# Designing a minibinder against an Aeromonas type I restriction endonuclease

The target is a type I restriction endonuclease from Aeromonas, or possibly one domain of it.

Target sequence: MENRAREKAFQDHIIEQLAASGWLVGESAHYDKERALYPEDLIAYVQESQPEGWQKYRKTYGEEPERHLLNAVVRSLESDERGTLWLLRHQVEDRGHRLAVATFKPDHDLNPELVERYAKNRLRVVPELVYSPHGYEGRLDLTLFLNGIPVATLELKSCFKQSLENAAAVPLRPPTGDGGQA

Starting binder sequence: GIFLDGKTYKILQNIEINEKGEIEAVIIQLVEYSEENEELEEFDPDYDADIRVIIEFDGEEPEIIISGDVNSESLREELRELAEKTIEQVEESQ

Predicted structure:
Amino acid sequence: MENRAREKAFQDHIIEQLAASGWLVGESAHYDKERALYPEDLIAYVQESQPEGWQKYRKTYGEEPERHLLNAVVRSLESDERGTLWLLRHQVEDRGHRLAVATFKPDHDLNPELVERYAKNRLRVVPELVYSPHGYEGRLDLTLFLNGIPVATLELKSCFKQSLENAAAVPLRPPTGDGGQA
Amino acid sequence: GIFLDGKTYKILQNIEINEKGEIEAVIIQLVEYSEENEELEEFDPDYDADIRVIIEFDGEEPEIIISGDVNSESLREELRELAEKTIEQVEESQ
Repeated sequence: MENRAREKAFQDHIIEQLAASGWLVGESAHYDKERALYPEDLIAYVQESQPEGWQKYRKTYGEEPERHLLNAVVRSLESDERGTLWLLRHQVEDRGHRLAVATFKPDHDLNPELVERYAKNRLRVVPELVYSPHGYEGRLDLTLFLNGIPVATLELKSCFKQSLENAAAVPLRPPTGDGGQA
Repeated sequence: GIFLDGKTYKILQNIEINEKGEIEAVIIQLVEYSEENEELEEFDPDYDADIRVIIEFDGEEPEIIISGDVNSESLREELRELAEKTIEQVEESQ
């Protein structure tokens, strides 16, 4: 009981520090287990940062452009040659459209469009992420998202000595489909 | 050109191929003939086509997506037939 109370207090402290730094706090219920995404942030980022590109994308599909965007992102993340870092640095490509899913900090403020896009990034922390529908021990202490894309996972008992700015992602992503991790 | 539901359309097509060389999608844009589009010869995903038919092969079964100025059931049925014929051609080519 005492160790669990200390771990919870430490988790709460980290979340409070992230929130004070502008991070959003999310809920496991809003996580899409099948896609391994936090969809509201991804959709909002693309729509808000690239309204003209989004409008063209909508016209191409007509119905459910949000679903098509999410599926395209999943396809890019599942590529053997690409993956999360590639997608964050480049763009999701779908049916001839190219849509950025993140914007890195510009070197200077001389391009107001890039500065504005950068300001639209959504950083989110989700505590106790449940990635298996069966409710077994497939829970992560903290999961960090950039525009709905998981970029880091933290297991706090192994991260007591790390700062949040330097927290290295364990490159662990929940399996799609069946889920389950022993 | 193609004749659908009493109108003649320019047909512009793009085929997307995955890393294994398999067809991942076929995108068909239909543009009603006019003087303004006489010079349109290449597929451009940004072109505001009157009708689009997208066929996606990256799931278990092909998915047909029809969008644009499709205001009659007769036209929708002809577009679905076009998509189904395209699926057959793709399956024969692989």

All structures and binding effects described here are inferred by computation, not observed in experiments.

## E63P

Binder E63, on strand 5, forms a salt bridge with target R67. Proline here is predicted to be harmful, so the starting design remains the incumbent. The variant has no reliable docking, probably because proline both removes the charge and fits poorly in a strand.

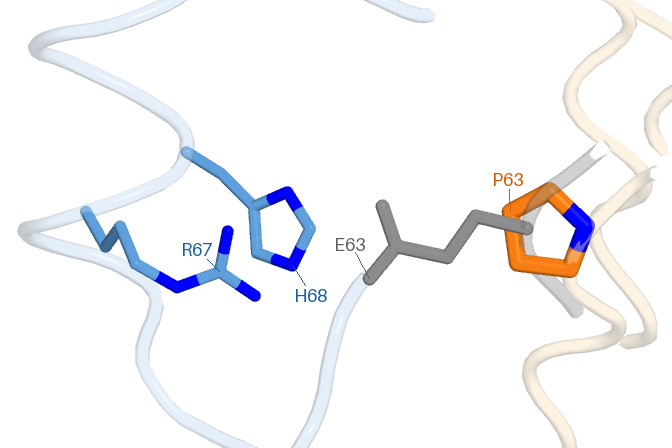
E63P beside target R67 and H68, with the old side chain gray, the new one orange and target residues blue. Dashes in these pictures mark polar contacts in a single prediction; the text follows the consensus of the predictions, so the two can differ.

## E16Q

On binder strand 2, E16 lies against target R95 and forms a salt bridge with it. The substitution is predicted to diminish binding and is dropped. No trustworthy complex emerges. Glutamine keeps nearly the same shape, which points to the missing charge as the cause.

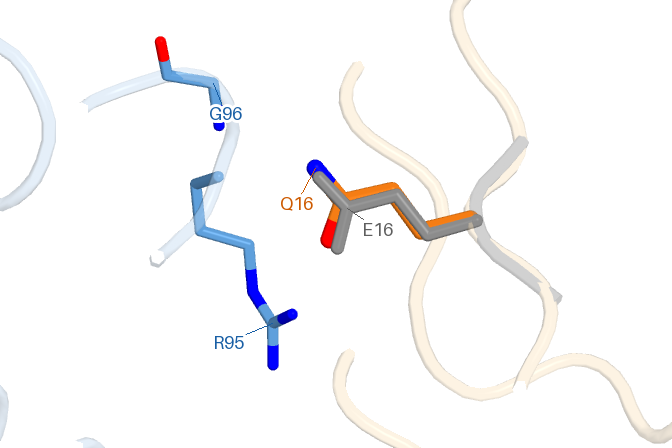
E16Q overlaid on the earlier pose, near target R95 and G96.

## E63I

Isoleucine now replaces the binder glutamate that pairs with target R67. This is predicted to be harmful, and E63 stays. The binder's placement is again uncertain. Since isoleucine suits strands well, the lost salt bridge is the simplest explanation for both substitutions at this position.

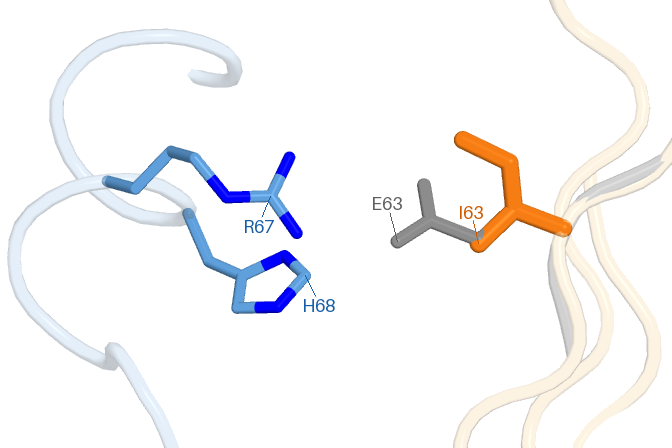
E63I overlaid on the earlier pose, near target R67 and H68.

## E56Q

Binder E56, on strand 4, hydrogen-bonds to target Y61 and makes both packing contact and a salt bridge with R95, while sitting near the acidic D94. Glutamine is predicted to boost binding, and this variant becomes the incumbent.

Q56 hydrogen-bonds to Y61 and R95 and still rests against the arginine. The neutral amide likely preserves the useful polar contacts while relieving repulsion from D94.

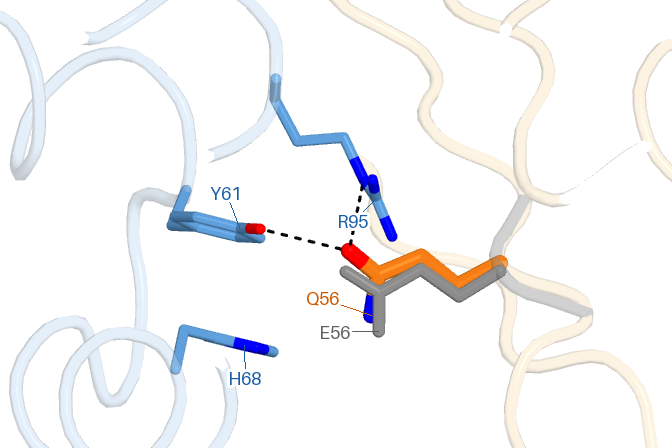
E56Q with target Y61, H68 and R95.

## P45V

P45, in a binder loop, sits against target G96. Valine is predicted to diminish binding sharply and is not kept. The variant cannot be placed with confidence. Proline's ring may hold the loop in a shape that fits closely against the glycine backbone.

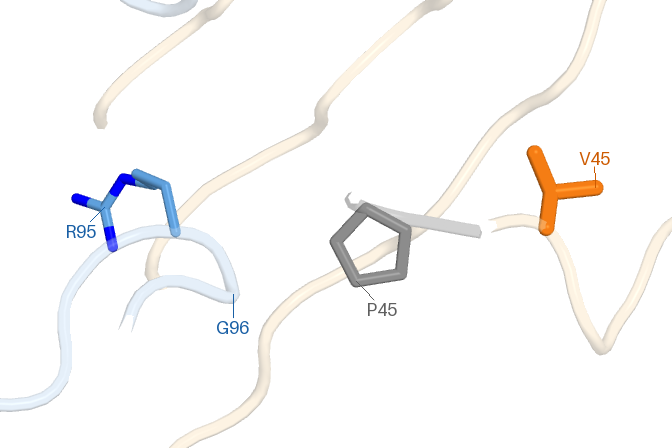
P45V overlaid on the earlier pose, near target R95 and G96.

## R52E

In the incumbent, R52 of binder strand 4 rests on target T60. Reversing its charge is predicted to be very harmful, and arginine stays. There is no dependable model of the complex. Glutamate may cover T60 poorly, or add unwelcome charge to an already acidic binder.

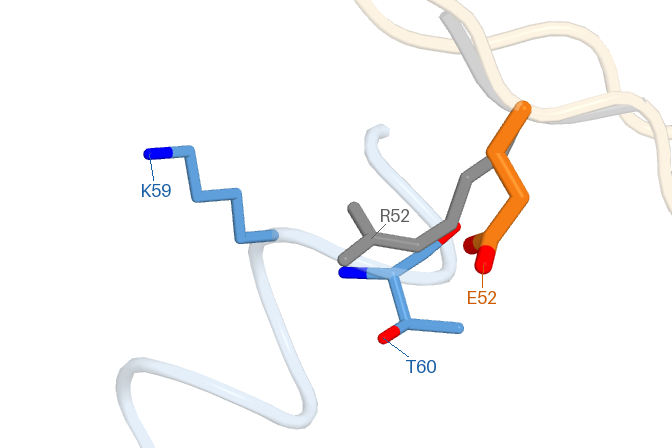
R52E overlaid on the earlier pose, near target K59 and T60.

## D58K

The binder loop residue D58 leans on target R75 and forms salt bridges with R75 and R95. Lysine is predicted to diminish binding greatly, leaving the incumbent unchanged. No convincing docking is found, plausibly because a positive side chain is repelled by the flanking arginines.

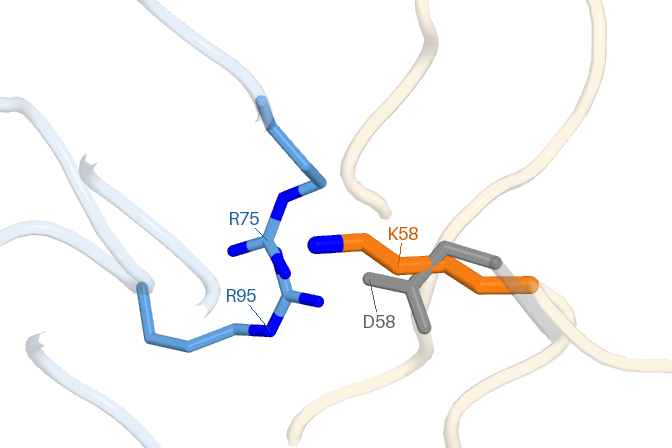
D58K overlaid on the earlier pose, near target R75 and R95.

## D46P

D46, in a binder loop, only grazes target K56. The substitution is predicted to be very harmful and is discarded. The binding geometry becomes uncertain, which so faint a contact does not explain. A proline directly after P45 might distort the loop.

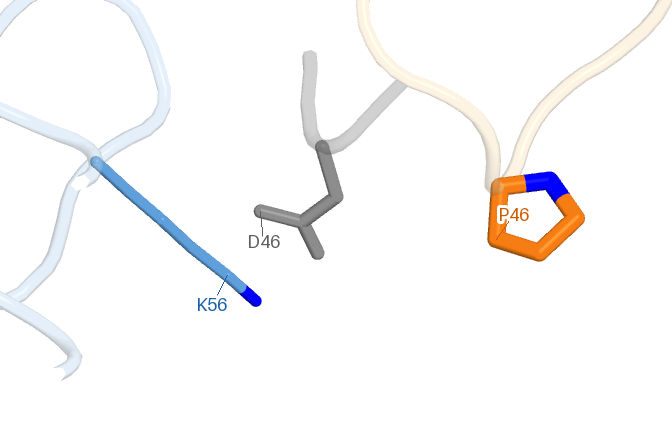
D46P overlaid on the earlier pose, near target K56.

## D48P

Further along that binder loop, D48 forms a salt bridge with target K59. A large drop in binding is predicted for proline, so aspartate is retained. The variant lacks a credible pose. Lost charge pairing and a constrained backbone could both contribute, and this substitution cannot separate them.

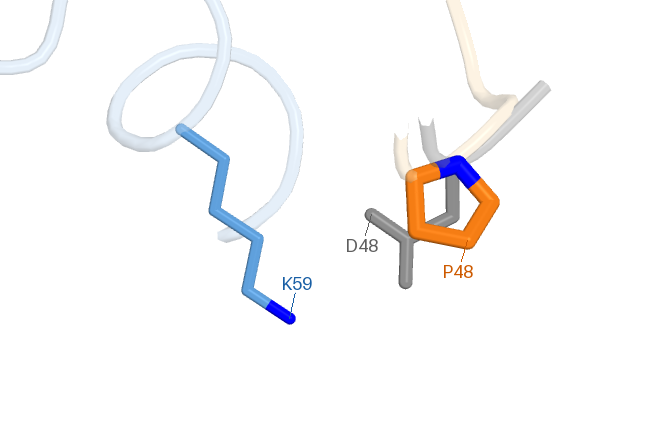
D48P with target K59.

## I27A

I27, on binder strand 3, lies against target R95. Trimming it to alanine is predicted to be harmful, and the incumbent stands. The complex is no longer well defined. A methyl group is probably too short to support the arginine and offers no polar interaction in exchange.

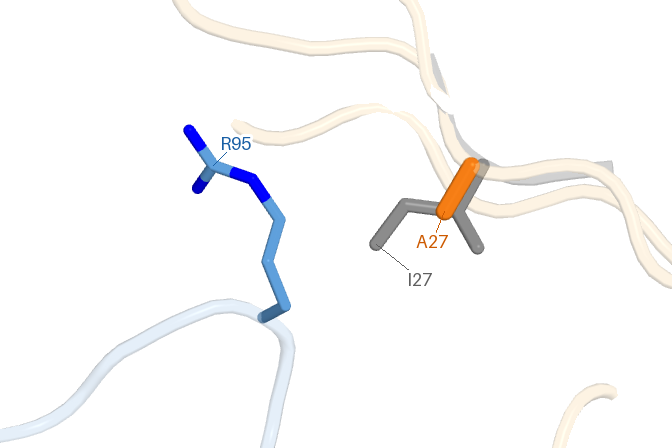
I27A with target R95.

## D58Y

Tyrosine replaces binder D58, which touches target R75 and pairs its charge with R75 and R95. This substitution is predicted to be helpful, making E56Q+D58Y the incumbent.

Y58 hydrogen-bonds to both arginines and packs against R75, although binder Q56 loses its packing with R95. A negative charge thus seems dispensable here. Tyrosine may do better by combining polar contacts with a broad ring for arginine to lie against.

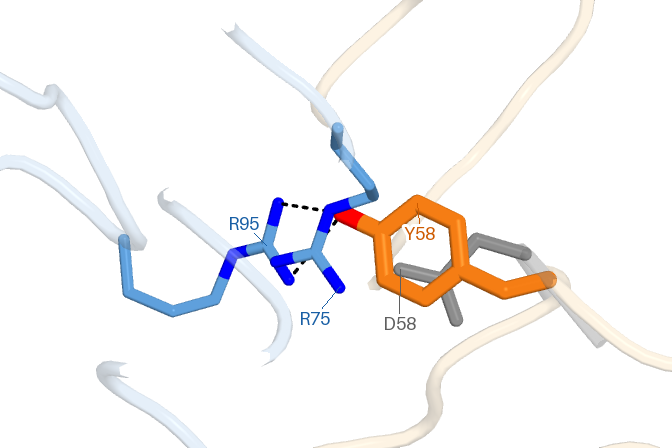
D58Y with target R75 and R95.

## E16F

Binder E16 still provides packing and a salt bridge to target R95. Phenylalanine is predicted to diminish binding severely and is set aside. No reliable arrangement of the chains emerges. As with glutamine, the lost charge is a likely cause, perhaps compounded by the ring's bulk.

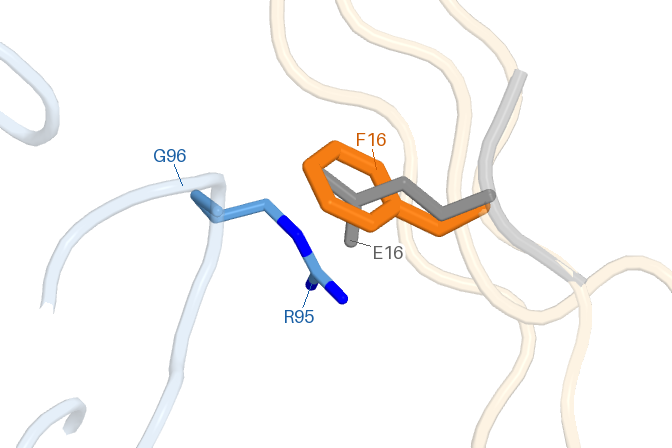
E16F overlaid on the earlier pose, near target R95 and G96.

## I27D

Aspartate takes the place of binder I27, which supports the side chain of target R95. The substitution is predicted to be harmless, but with no clear gain it is not carried forward.

D27 forms a salt bridge with R95. Elsewhere, binder I54 gains packing with R95 and D48 with target K59, while E16 and A25 lose their packing with R95 and E24 loses its salt bridge to it. The exchanges appear to cancel, suggesting that position 27 can engage the arginine by either bulk or charge, neither of which alanine supplies.

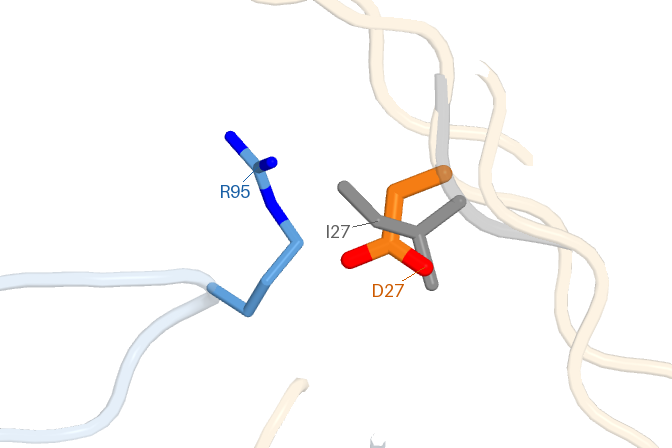
I27D with target R95.

## R52S

In this incumbent, binder R52 rests on target T60 and hydrogen-bonds to the backbone of K59. Serine is predicted to be harmful, so R52 remains.

S52 hardly reaches T60, the backbone hydrogen bond is gone, and binder E24 loses its salt bridge with target R95. Serine is probably too small to cover the threonine.

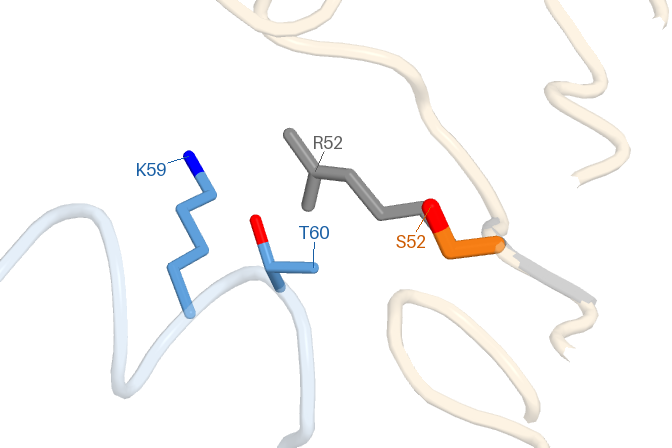
R52S with target K59 and T60.

## Q56W

Binder Q56 hydrogen-bonds to target Y61 and R95. Tryptophan is predicted to be very harmful, and glutamine is kept. The variant has no well-supported binding mode. The large indole likely crowds this site and cannot reproduce the amide's hydrogen bonding.

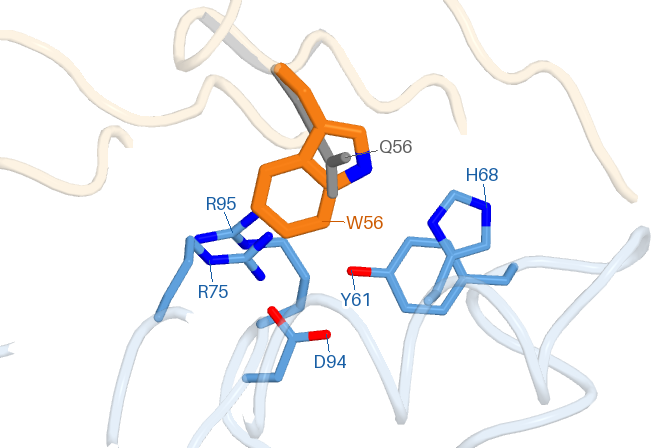
Q56W overlaid on the earlier pose, near target Y61, H68, R75, D94 and R95.

## R52H

Histidine replaces binder R52, which contacts target T60 and donates a hydrogen bond to the K59 backbone. The substitution is predicted to boost binding, and the incumbent becomes R52H+E56Q+D58Y.

H52 keeps the T60 packing without the backbone hydrogen bond. Binder D46 gains a salt bridge with target K56, and Q56 and Y58 both settle against R95, while E24 loses its salt bridge there. A compact, largely neutral ring may cover T60 better than serine or glutamate while letting the binder seat more closely than arginine does.

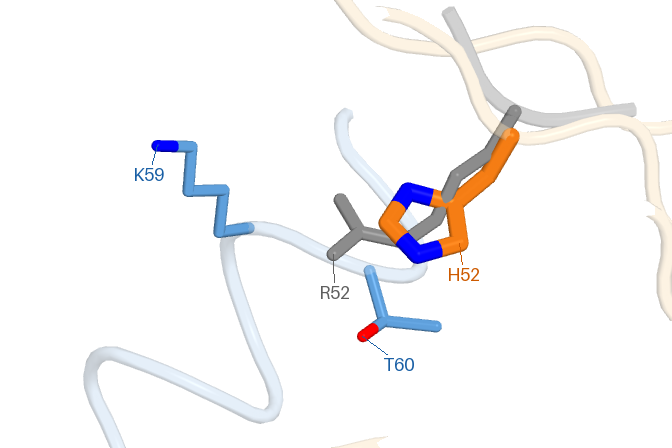
R52H with target K59 and T60.

## Y58E

Binder Y58 now packs against and hydrogen-bonds to both R75 and R95 of the target. Glutamate is predicted to diminish binding greatly, so tyrosine stays.

E58 forms salt bridges with both arginines and touches R75, but the packing with R95 is lost. Together with the aspartate result, this suggests that the ring's surface is worth more here than a complementary charge.

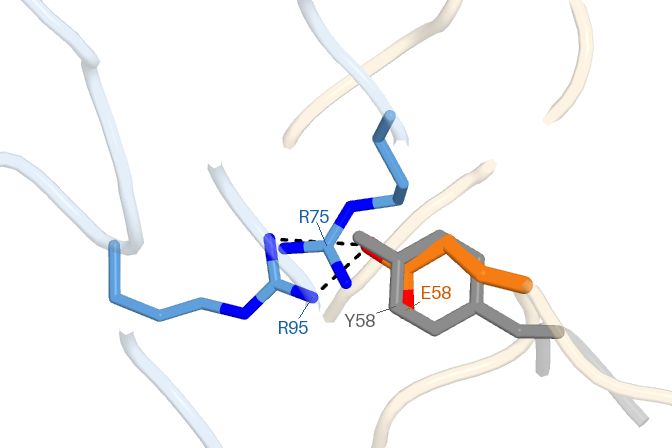
Y58E with target R75 and R95.

## The final design: R52H+E56Q+D58Y

The best design carries these three substitutions. It is predicted to bind far better than the starting design, and its interface is modelled with confidence.

Final binder sequence: GIFLDGKTYKILQNIEINEKGEIEAVIIQLVEYSEENEELEEFDPDYDADIHVIIQFYGEEPEIIISGDVNSESLREELRELAEKTIEQVEESQ

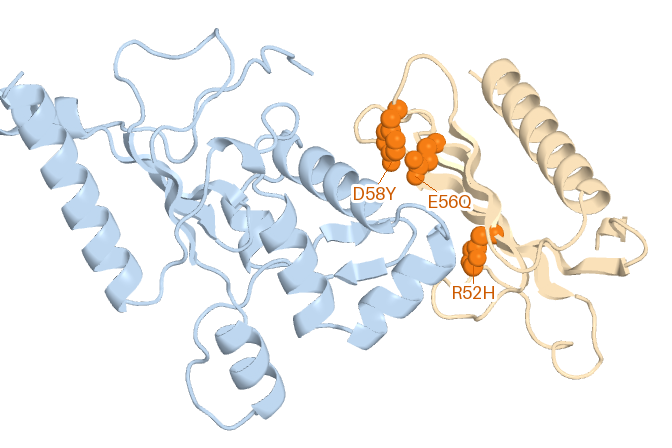
The final complex, with the target pale blue, the binder pale orange and side chains that differ from the start as orange spheres.

## What the target wants from a binder

The predictions favor a binder that surrounds target R95 with varied chemistry. That means an acid at binder position 16, isoleucine or aspartate at 27, and tyrosine at 58, where it also engages target R75. At 56 they favor a neutral amide that can hydrogen-bond to target Y61 and R95 without repelling D94.

Around this center, they favor histidine at binder position 52 against target T60 and proline at 45 against G96. Binder acids D46, D48 and E63 meet target K56, K59 and R67, respectively. Binder I54 and I65 also cover target Y61 in the model, though neither is varied.

The predictions argue against new prolines at 46, 48 or 63, removing the charge at 16 or 63, and placing lysine at 58. They also disfavor tryptophan at 56, alanine at 27, and serine or glutamate at 52. Although this target surface is basic, more acid is not automatically better: at 56 and 58, neutral side chains that pack and hydrogen-bond are predicted to outperform salt bridges.